# Designing a nanobody against a MADF domain-containing protein

The target is a MADF domain-containing protein from Pancrustacea, possibly just one domain of it: MVSWTKEFLLEFIELFKAQEPLWFIKSKDYYNKQKRNQCYDLLLEKLKSIDPNASRDTITKKINNLRSSFRKEFKKVMASKVSGAAADQIYKPKLWYYEDLLFLKDQEEALDSTSSINDNNDMTVSTRHFFI

The starting nanobody, numbered sequentially along its chain: QVQLVESGGGSVQPGGSLRLSCVVSGYTISDLNNGWFRQVPGKGLEWVSGIKEEDGKPYYADSVKGRFTISQDNAKNTVYLQMNSLKPEDTAMYYCAAEFPIGGGDLWRTYWGKGTQVTVSS

Modelled complex:
């Protein structure tokens, strides 16, 4: 069984951060399949150094897990800041790589916000894939 | 920004044919999943057909297999739905849709057109 060291995980996160087409909604290349595939190929090459059987699916599942864990902690931090809480009462994230994922904060607020939904059906965000 | 514009709807008799078009802008058509949904008033949205960007192959709901053909024209950035042997139960508002994985993971964003009406009646 392949094990991720803390060092390797941080290297993976830095490489992912550099792949703006994958996560940065305002990137000019966000919808560009070739640019996104190049980004995935770089991440896959990195992961194969510790997992020779890694695939694109391995990458997307890992990113999904990282973002989900970050989102849970981020929501706790944001909830602790409302109602006039003192600075020493703000939730301290338990996720040891939380700060390394802070570059995602604006993207996570956009995904979680109802203001990102356009009522004229021009754009929606869903957890559902419409192909069977 | 992403925009989808449907056309080609109308009224036909049972057994007739229609060809729907969806002209897209803001992306290259082969970069996203593209497809068609339909909605009968008072009922939920039903998936009809799509082309996956992953393999470029067409897929169909069982209710339309053998009668409908989806295709893409990359030069025109257009998705088509050829509808043959139309039945009264095919009457619905037809929506062009594009689907895209976001954030590098398994979340999906769907973009919708405003729809084109297809009516099949004697």
């Amino acid at each position: 069984m392949v094990s991720w060291t803390k060092e390797f995980l941080l290297e993976f996160i830095e490489l992912f951060k550099a792949q703006e087409p994958l996560w940065f909604i305002k990137s000019k290349d966000y919808y560009n399949k070739q640019k996104r595939n190049q980004c995935y190929d770089l991440l896959l090459e990195k992961l194969k150094s510790i997992d020779p059987n890694a695939s694109r699916d391995t990458i997307t599942k890992k990113i999904n897990n990282l973002r989900s864990s970050f989102r849970k902690e981020f929501k706790k931090v944001m909830a602790s800041k409302v109602s006039g809480a003192a600075a020493d009462q703000i939730y301290k994230p338990k996720l040891w790589y939380y700060e390394d994922l802070l570059f995602l904060k604006d993207q996570e607020e956009a995904l979680d916000s109802t203001s990102s939904i356009n009522d004229n059906n021009d754009m929606t965000v869903s957890t559902r894939h419409f192909f069977i | 920004q992403v925009q989808l514009v449907e056309s080609g709807g109308g009224s036909v008799q049972p057994g007739g044919s229609l060809r729907l078009s969806c002209v897209v802008s803001g992306y290259t058509i082969s970069d996203l999943n593209n497809g068609w949904f339909r909605q009968v008033p008072g009922k939920g949205l039903e998936w009809v057909s799509g082309i996956k960007e992953e393999d470029g192959k067409p897929y169909y709901a069982d209710s339309v297999k053998g009668r409908f053909t989806i295709s893409q024209d990359n030069a025109k950035n257009t998705v088509y739905l050829q509808m043959n042997s139309l039945k009264p139960e095919d009457t619905a508002m037809y929506y062009c849709a594009a689907e895209f994985p976001i954030g590098g993971g398994d979340l999906w964003r769907t973009y919708w057109g405003k729809g084109t009406q297809v009516t099949v009646s004697s």

All structures and binding effects here are computed predictions, not measurements.

## 1. If we swap in I51→W/Y111→F, does the binder hold the target any differently?

Yes, it is predicted to lose hold. In the starting design, our first template, CDR3's Y111 hydrogen-bonds to target Y31 and packs against it and M123, while CDR2's I51 only grazes target F131. The variant yields no reliable pose. Either the missing hydroxyl or the bulky tryptophan could be responsible.

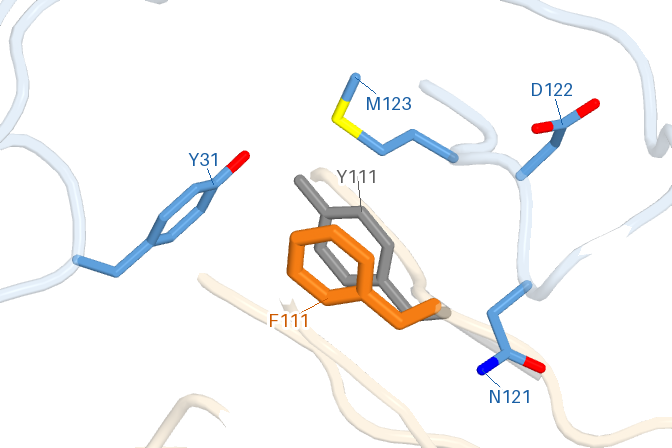
Y111→F near target Y31 and M123, with the old side chain gray, the new one orange and target residues blue. Only one of the repeated predictions is pictured each time, with dashes for its possible hydrogen bonds; the description keeps to bonds found in a majority of the models.

## 2. How is binding affected by L32→Y?

Positively, in the prediction. The CDR1 leucine hardly reaches target Y31, whereas tyrosine packs against it and hydrogen-bonds to its backbone. That closer fit seems to outweigh losses elsewhere, including binder E53's backbone hydrogen bond to target K33. This variant becomes the template.

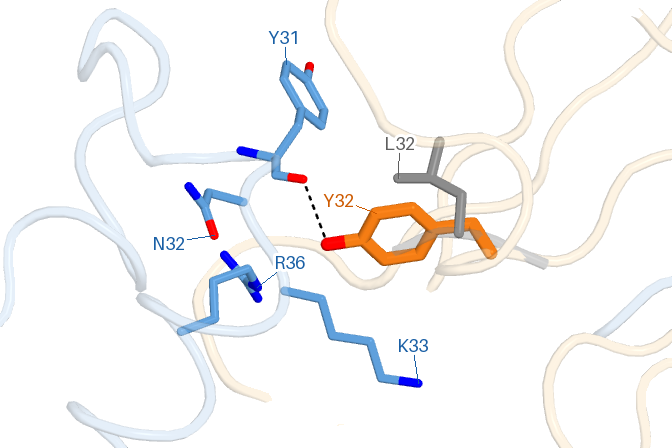
L32→Y beside target Y31, N32, K33 and R36.

## 3. Relative to the template, is D31→M/Y111→K a tighter or a looser binder?

Much looser, by prediction, and the model cannot place it with confidence. The mutations remove an acid resting against target K33 and the ring contacting target Y31 and M123. Either loss could be costly, so the template stays.

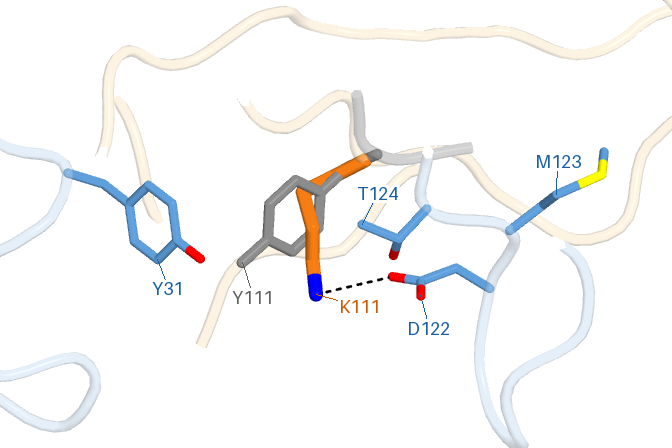
Y111→K among target Y31, D122, M123 and T124.

## 4. Is F100→P worth pursuing for binding?

No, it is expected to bind far worse. In the template, this CDR3 phenylalanine lies against target Y31, but the variant has no dependable pose. Proline offers less packing surface and restricts the backbone, which may distort the loop.

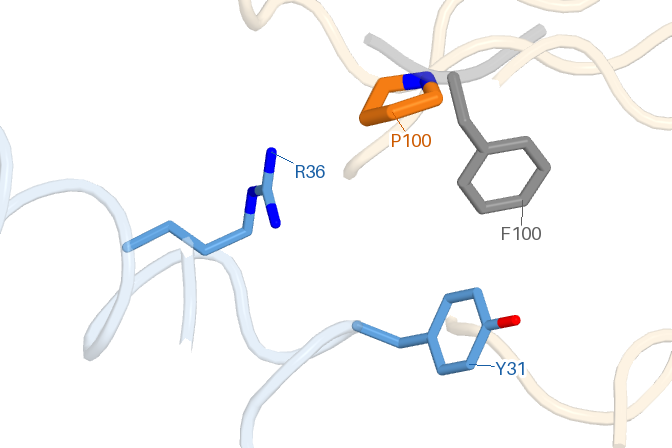
F100→P near target Y31 and R36.

## 5. Does swapping in D31→R change the binder's hold?

Yes, the predicted hold is far weaker, and no convincing pose emerges. Binder D31 sits against target K33, so arginine would put a positive charge beside a lysine. Repulsion is a plausible cause, as is the loss of a short, well-fitting side chain.

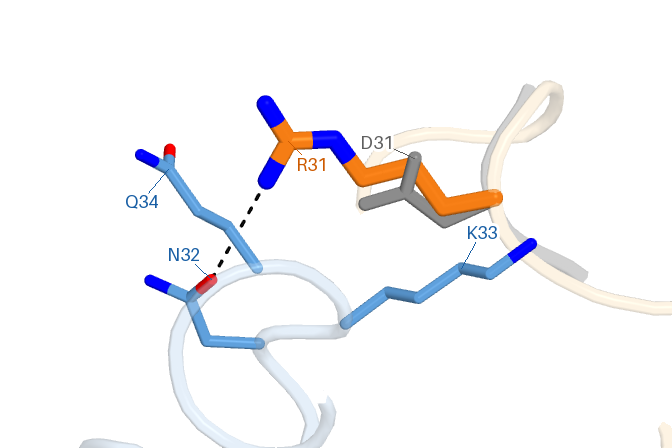
D31→R alongside target N32, K33 and Q34.

## 6. What does G104→R do to binding?

It weakens predicted binding. The CDR3 glycine's backbone hydrogen-bonds to target L22 and Y40. Arginine gives this up to form a salt bridge with target E108 and pack against the like-charged R71. Binder G103 also loses its hydrogen bonds to target Y30 and R67, suggesting that the new salt bridge doesn't repay the disturbance to the loop.

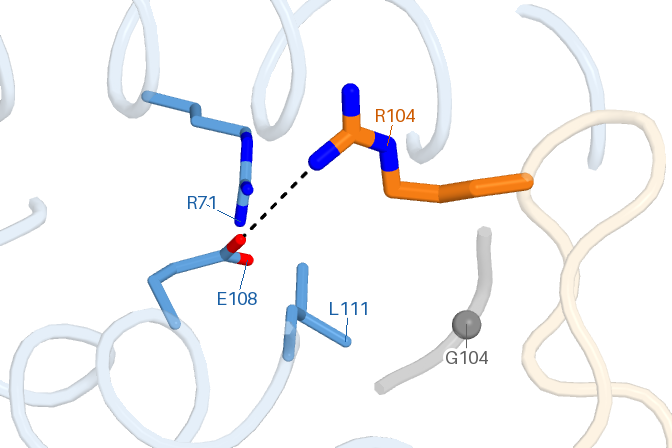
G104→R near target R71, E108 and L111, with the old binder laid onto the new pose.

## 7. Is F100→I/T110→V tighter or looser than the template?

Tighter, according to the model. In CDR3, isoleucine keeps the phenylalanine's contact with target Y31. Valine packs against target F130, a good partner for a nonpolar side chain, although the backbone pairing that threonine made with target T124 drops out.

Binder D31 also gains a hydrogen bond to the backbone of target K33. Neither mutation can take the credit alone, and both enter the template.

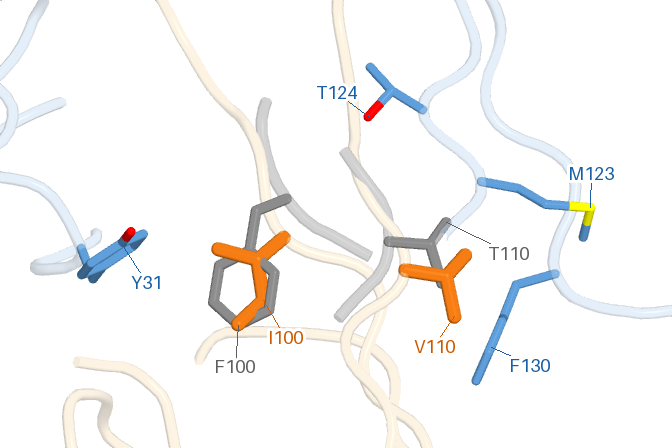
F100→I/T110→V with target Y31, M123, T124 and F130.

## 8. Is D31→G/D106→N worth taking further?

No, its predicted binding is far worse. Glycine makes a backbone hydrogen bond to target K33 but cannot pack against it as aspartate does. In CDR3, asparagine removes a like-charge encounter with target D57 and keeps contact with N64, but loses the hydrogen bond to T60. The lost contacts may outweigh the relief, though we can't separate the mutations.

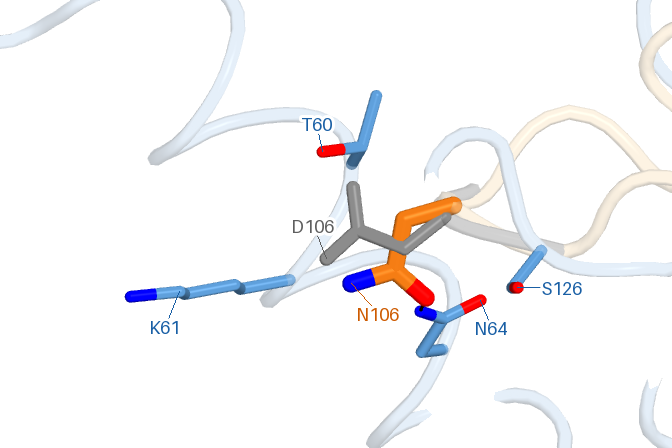
D106→N near target T60, K61, N64 and S126.

## 9. With R109→I swapped in, does the binder hold on differently?

Yes, its modelled grip is much weaker. This CDR3 position trades packing on target T114 for packing on V125. Elsewhere, binder Y32 loses touch with target K33 and binder W108 with target R128, while binder Y111 gains contact with target M123. These modest changes don't readily explain so large a drop.

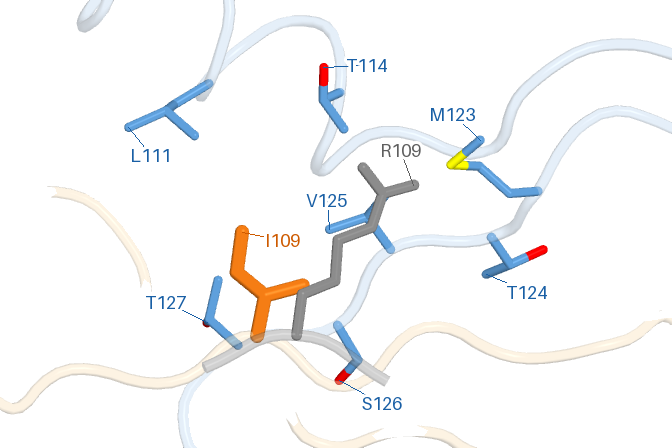
R109→I amid target L111, T114 and M123 through T127.

## 10. How does Y27→I/G105→R affect binding?

Very negatively, in the prediction, with no trustworthy pose. CDR1's Y27 only brushes target Y31, and CDR3's G105 lies just off target Y40, T60, I63 and N64. Arginine may not fit there, but the lost tyrosine could matter too.

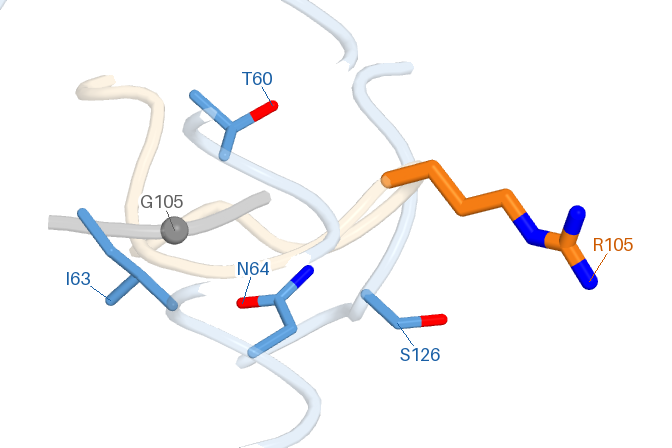
G105→R near target T60, I63, N64 and S126, with the variant laid onto the earlier design's pose.

## 11. Compared with the template, is W108→Y tighter or looser?

Neither; predicted affinity is about the same. The CDR3 tryptophan packs against target R128, while tyrosine leans on H129 and pairs its backbone with S126. Either ring seems to suit this stretch, and the template keeps tryptophan.

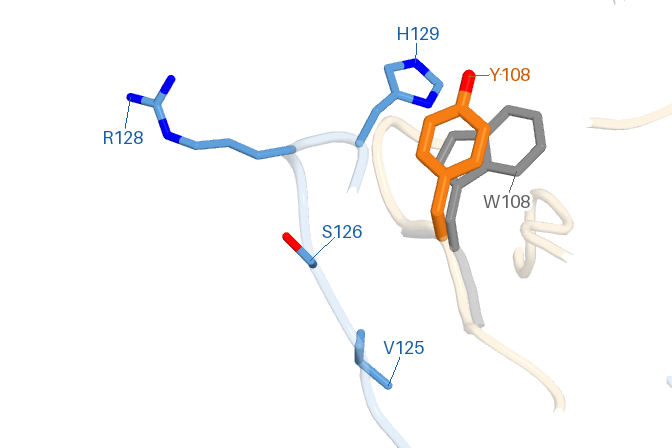
W108→Y beside target V125, S126, R128 and H129.

## 12. Is E99→S worth pursuing?

Not for binding, which is predicted to stay about level. Serine keeps this CDR3 position's contact with target F130 but no longer reaches R128, and binder W108 also loses touch with that arginine. Glutamate's length and charge appear dispensable here, but with nothing gained, it stays.

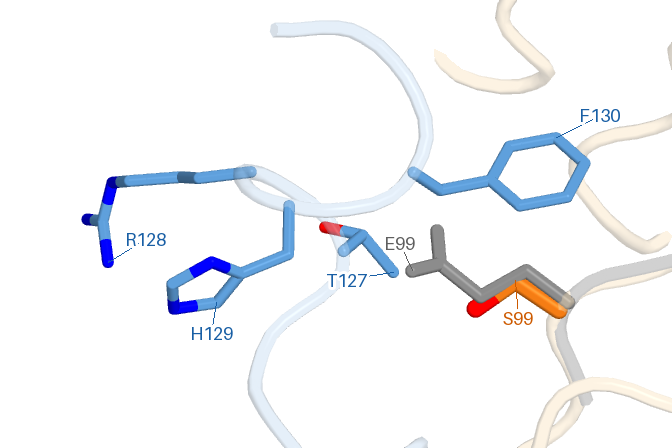
E99→S next to target T127 through F130.

## 13. If we swap in G105→D, does the hold change?

Yes, it is predicted to weaken greatly, and the pose becomes uncertain. Glycine makes only glancing contact with target Y40, T60, I63 and N64. Since the variant with arginine here also fares badly, limited room or a need for backbone flexibility seems likelier than a preference for either charge.

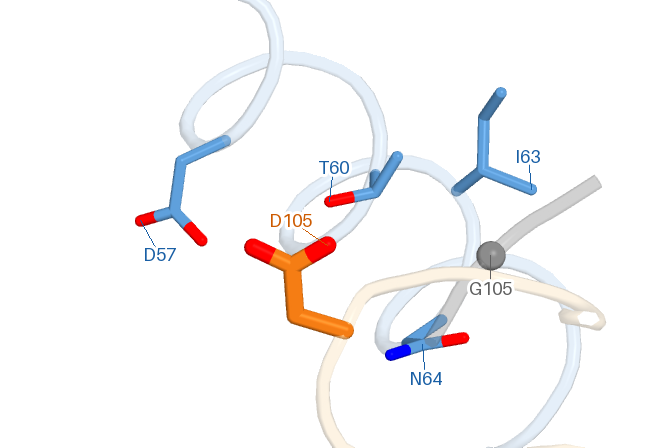
G105→D near target D57, T60, I63 and N64, with the variant laid onto the earlier design's pose.

## 14. How is binding affected by L107→R/R109→I?

It improves in the model, and the pose shifts. CDR3's L107 only skims target N64, V125 and S126. Arginine instead forms a salt bridge with target E108 and packs against R71, despite the positive charges of R71 and nearby R67. Binder I109 leaves behind arginine's contact with target T114 and settles against the hydrophobic I25, L111 and M123.

R109→I alone does far worse on this same template, so L107→R makes the difference, perhaps by favoring a pose in which isoleucine fits. The pair is carried forward.

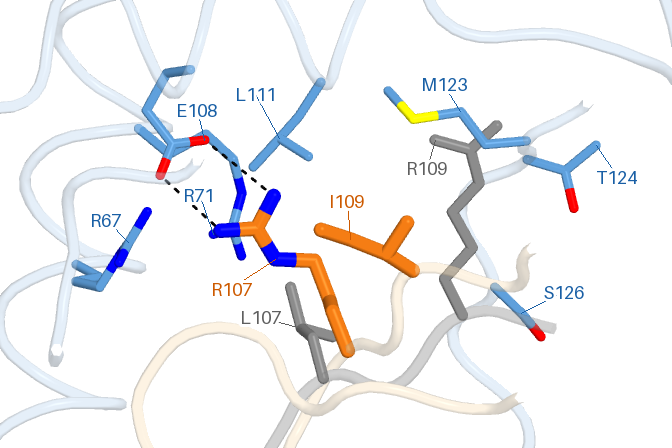
L107→R/R109→I with target R67, R71, E108, L111, M123, T124 and S126.

## 15. Is I100→W a tighter or a looser binder than the template?

Looser, by prediction. Isoleucine now packs against target Y30 and Y31, while tryptophan retains only Y31. Framework residue W112 also loses contact with target M123. The larger ring may be too bulky to seat well.

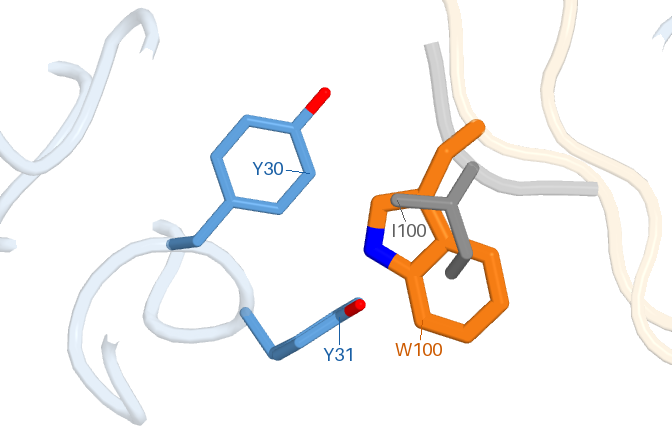
I100→W against target Y30 and Y31.

## 16. Is Y32→F worth pursuing for binding?

Yes, it is expected to bind better. In this template, binder Y32 packs against target Y31 without its earlier hydrogen bond. Phenylalanine keeps that packing and adds target R36, while binder E53 gains packing on target K33. The ring, rather than the hydroxyl, appears to be what counts, and this variant becomes the template.

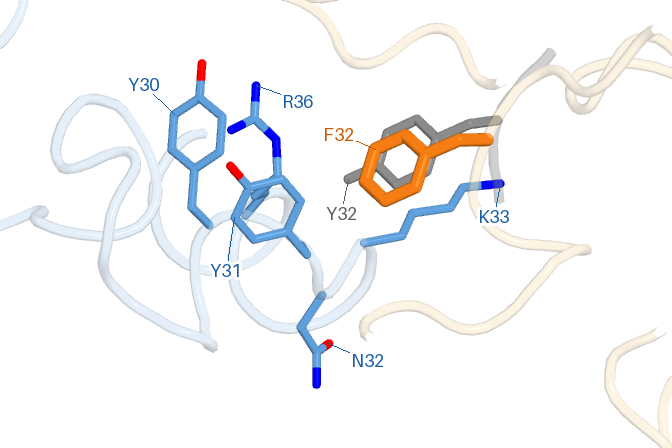
Y32→F among target Y30 through K33 and R36.

## 17. Does the binder hold on differently with R107→N?

Yes, the computed hold is far weaker. The short, neutral asparagine loses the salt bridge to target E108 and the packing on R71, and only grazes V125, S126 and T127. This supports the idea that position 107 needs reach and positive charge, and arginine stays.

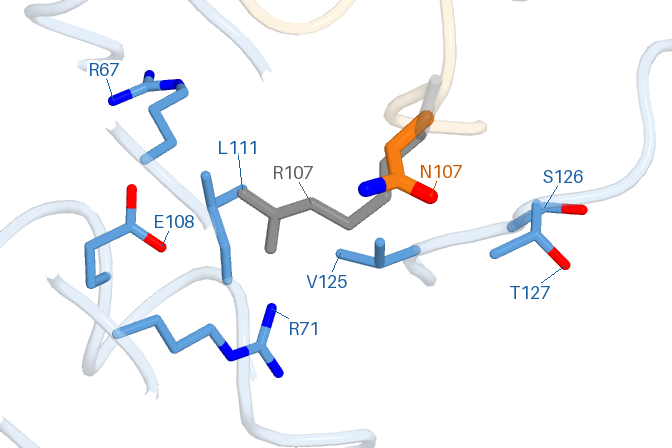
R107→N with target R67, R71, E108, L111 and V125 through T127.

## What does this target want from a binder?

The best design is the variant from step 16, carrying L32→F/F100→I/L107→R/R109→I/T110→V. It has a confidently modelled interface and is predicted to bind far better than the start.

Its sequence is: QVQLVESGGGSVQPGGSLRLSCVVSGYTISDFNNGWFRQVPGKGLEWVSGIKEEDGKPYYADSVKGRFTISQDNAKNTVYLQMNSLKPEDTAMYYCAAEIPIGGGDRWIVYWGKGTQVTVSS

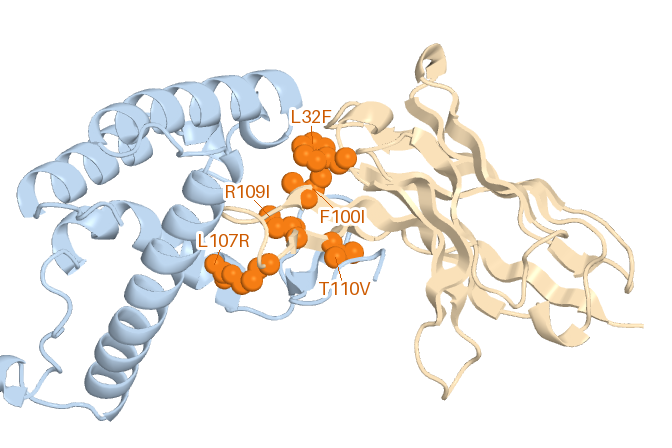
The final complex, with the target pale blue, the binder pale orange and side chains that differ from the start as orange spheres.

Around target Y30, Y31 and R36, the predictions favor phenylalanine at binder position 32 and isoleucine at 100. Binder Y111 also hydrogen-bonds to target Y31, though its role is never tested alone. Target K33 sits against the binder's acidic D31 and E53, and every variant replacing D31 fares much worse.

In CDR3, the predictions favor arginine at 107 to reach target E108, with isoleucine at 109 against target I25, L111 and M123. Binder residues 108, 110 and 112 pair their backbones with the target's D122–S126 strand. Target F130 is met by binder F37, A97, E99 and V110, and target F131 by binder N33, W47, K52 and Y59. There is some latitude at binder positions 108, which accepts tyrosine, and 99, which accepts serine.

The predictions argue against replacing the binder's glycines at 104 and 105 with charged residues, putting arginine at 31, placing proline or tryptophan at 100, or using isoleucine at 109 without arginine at 107.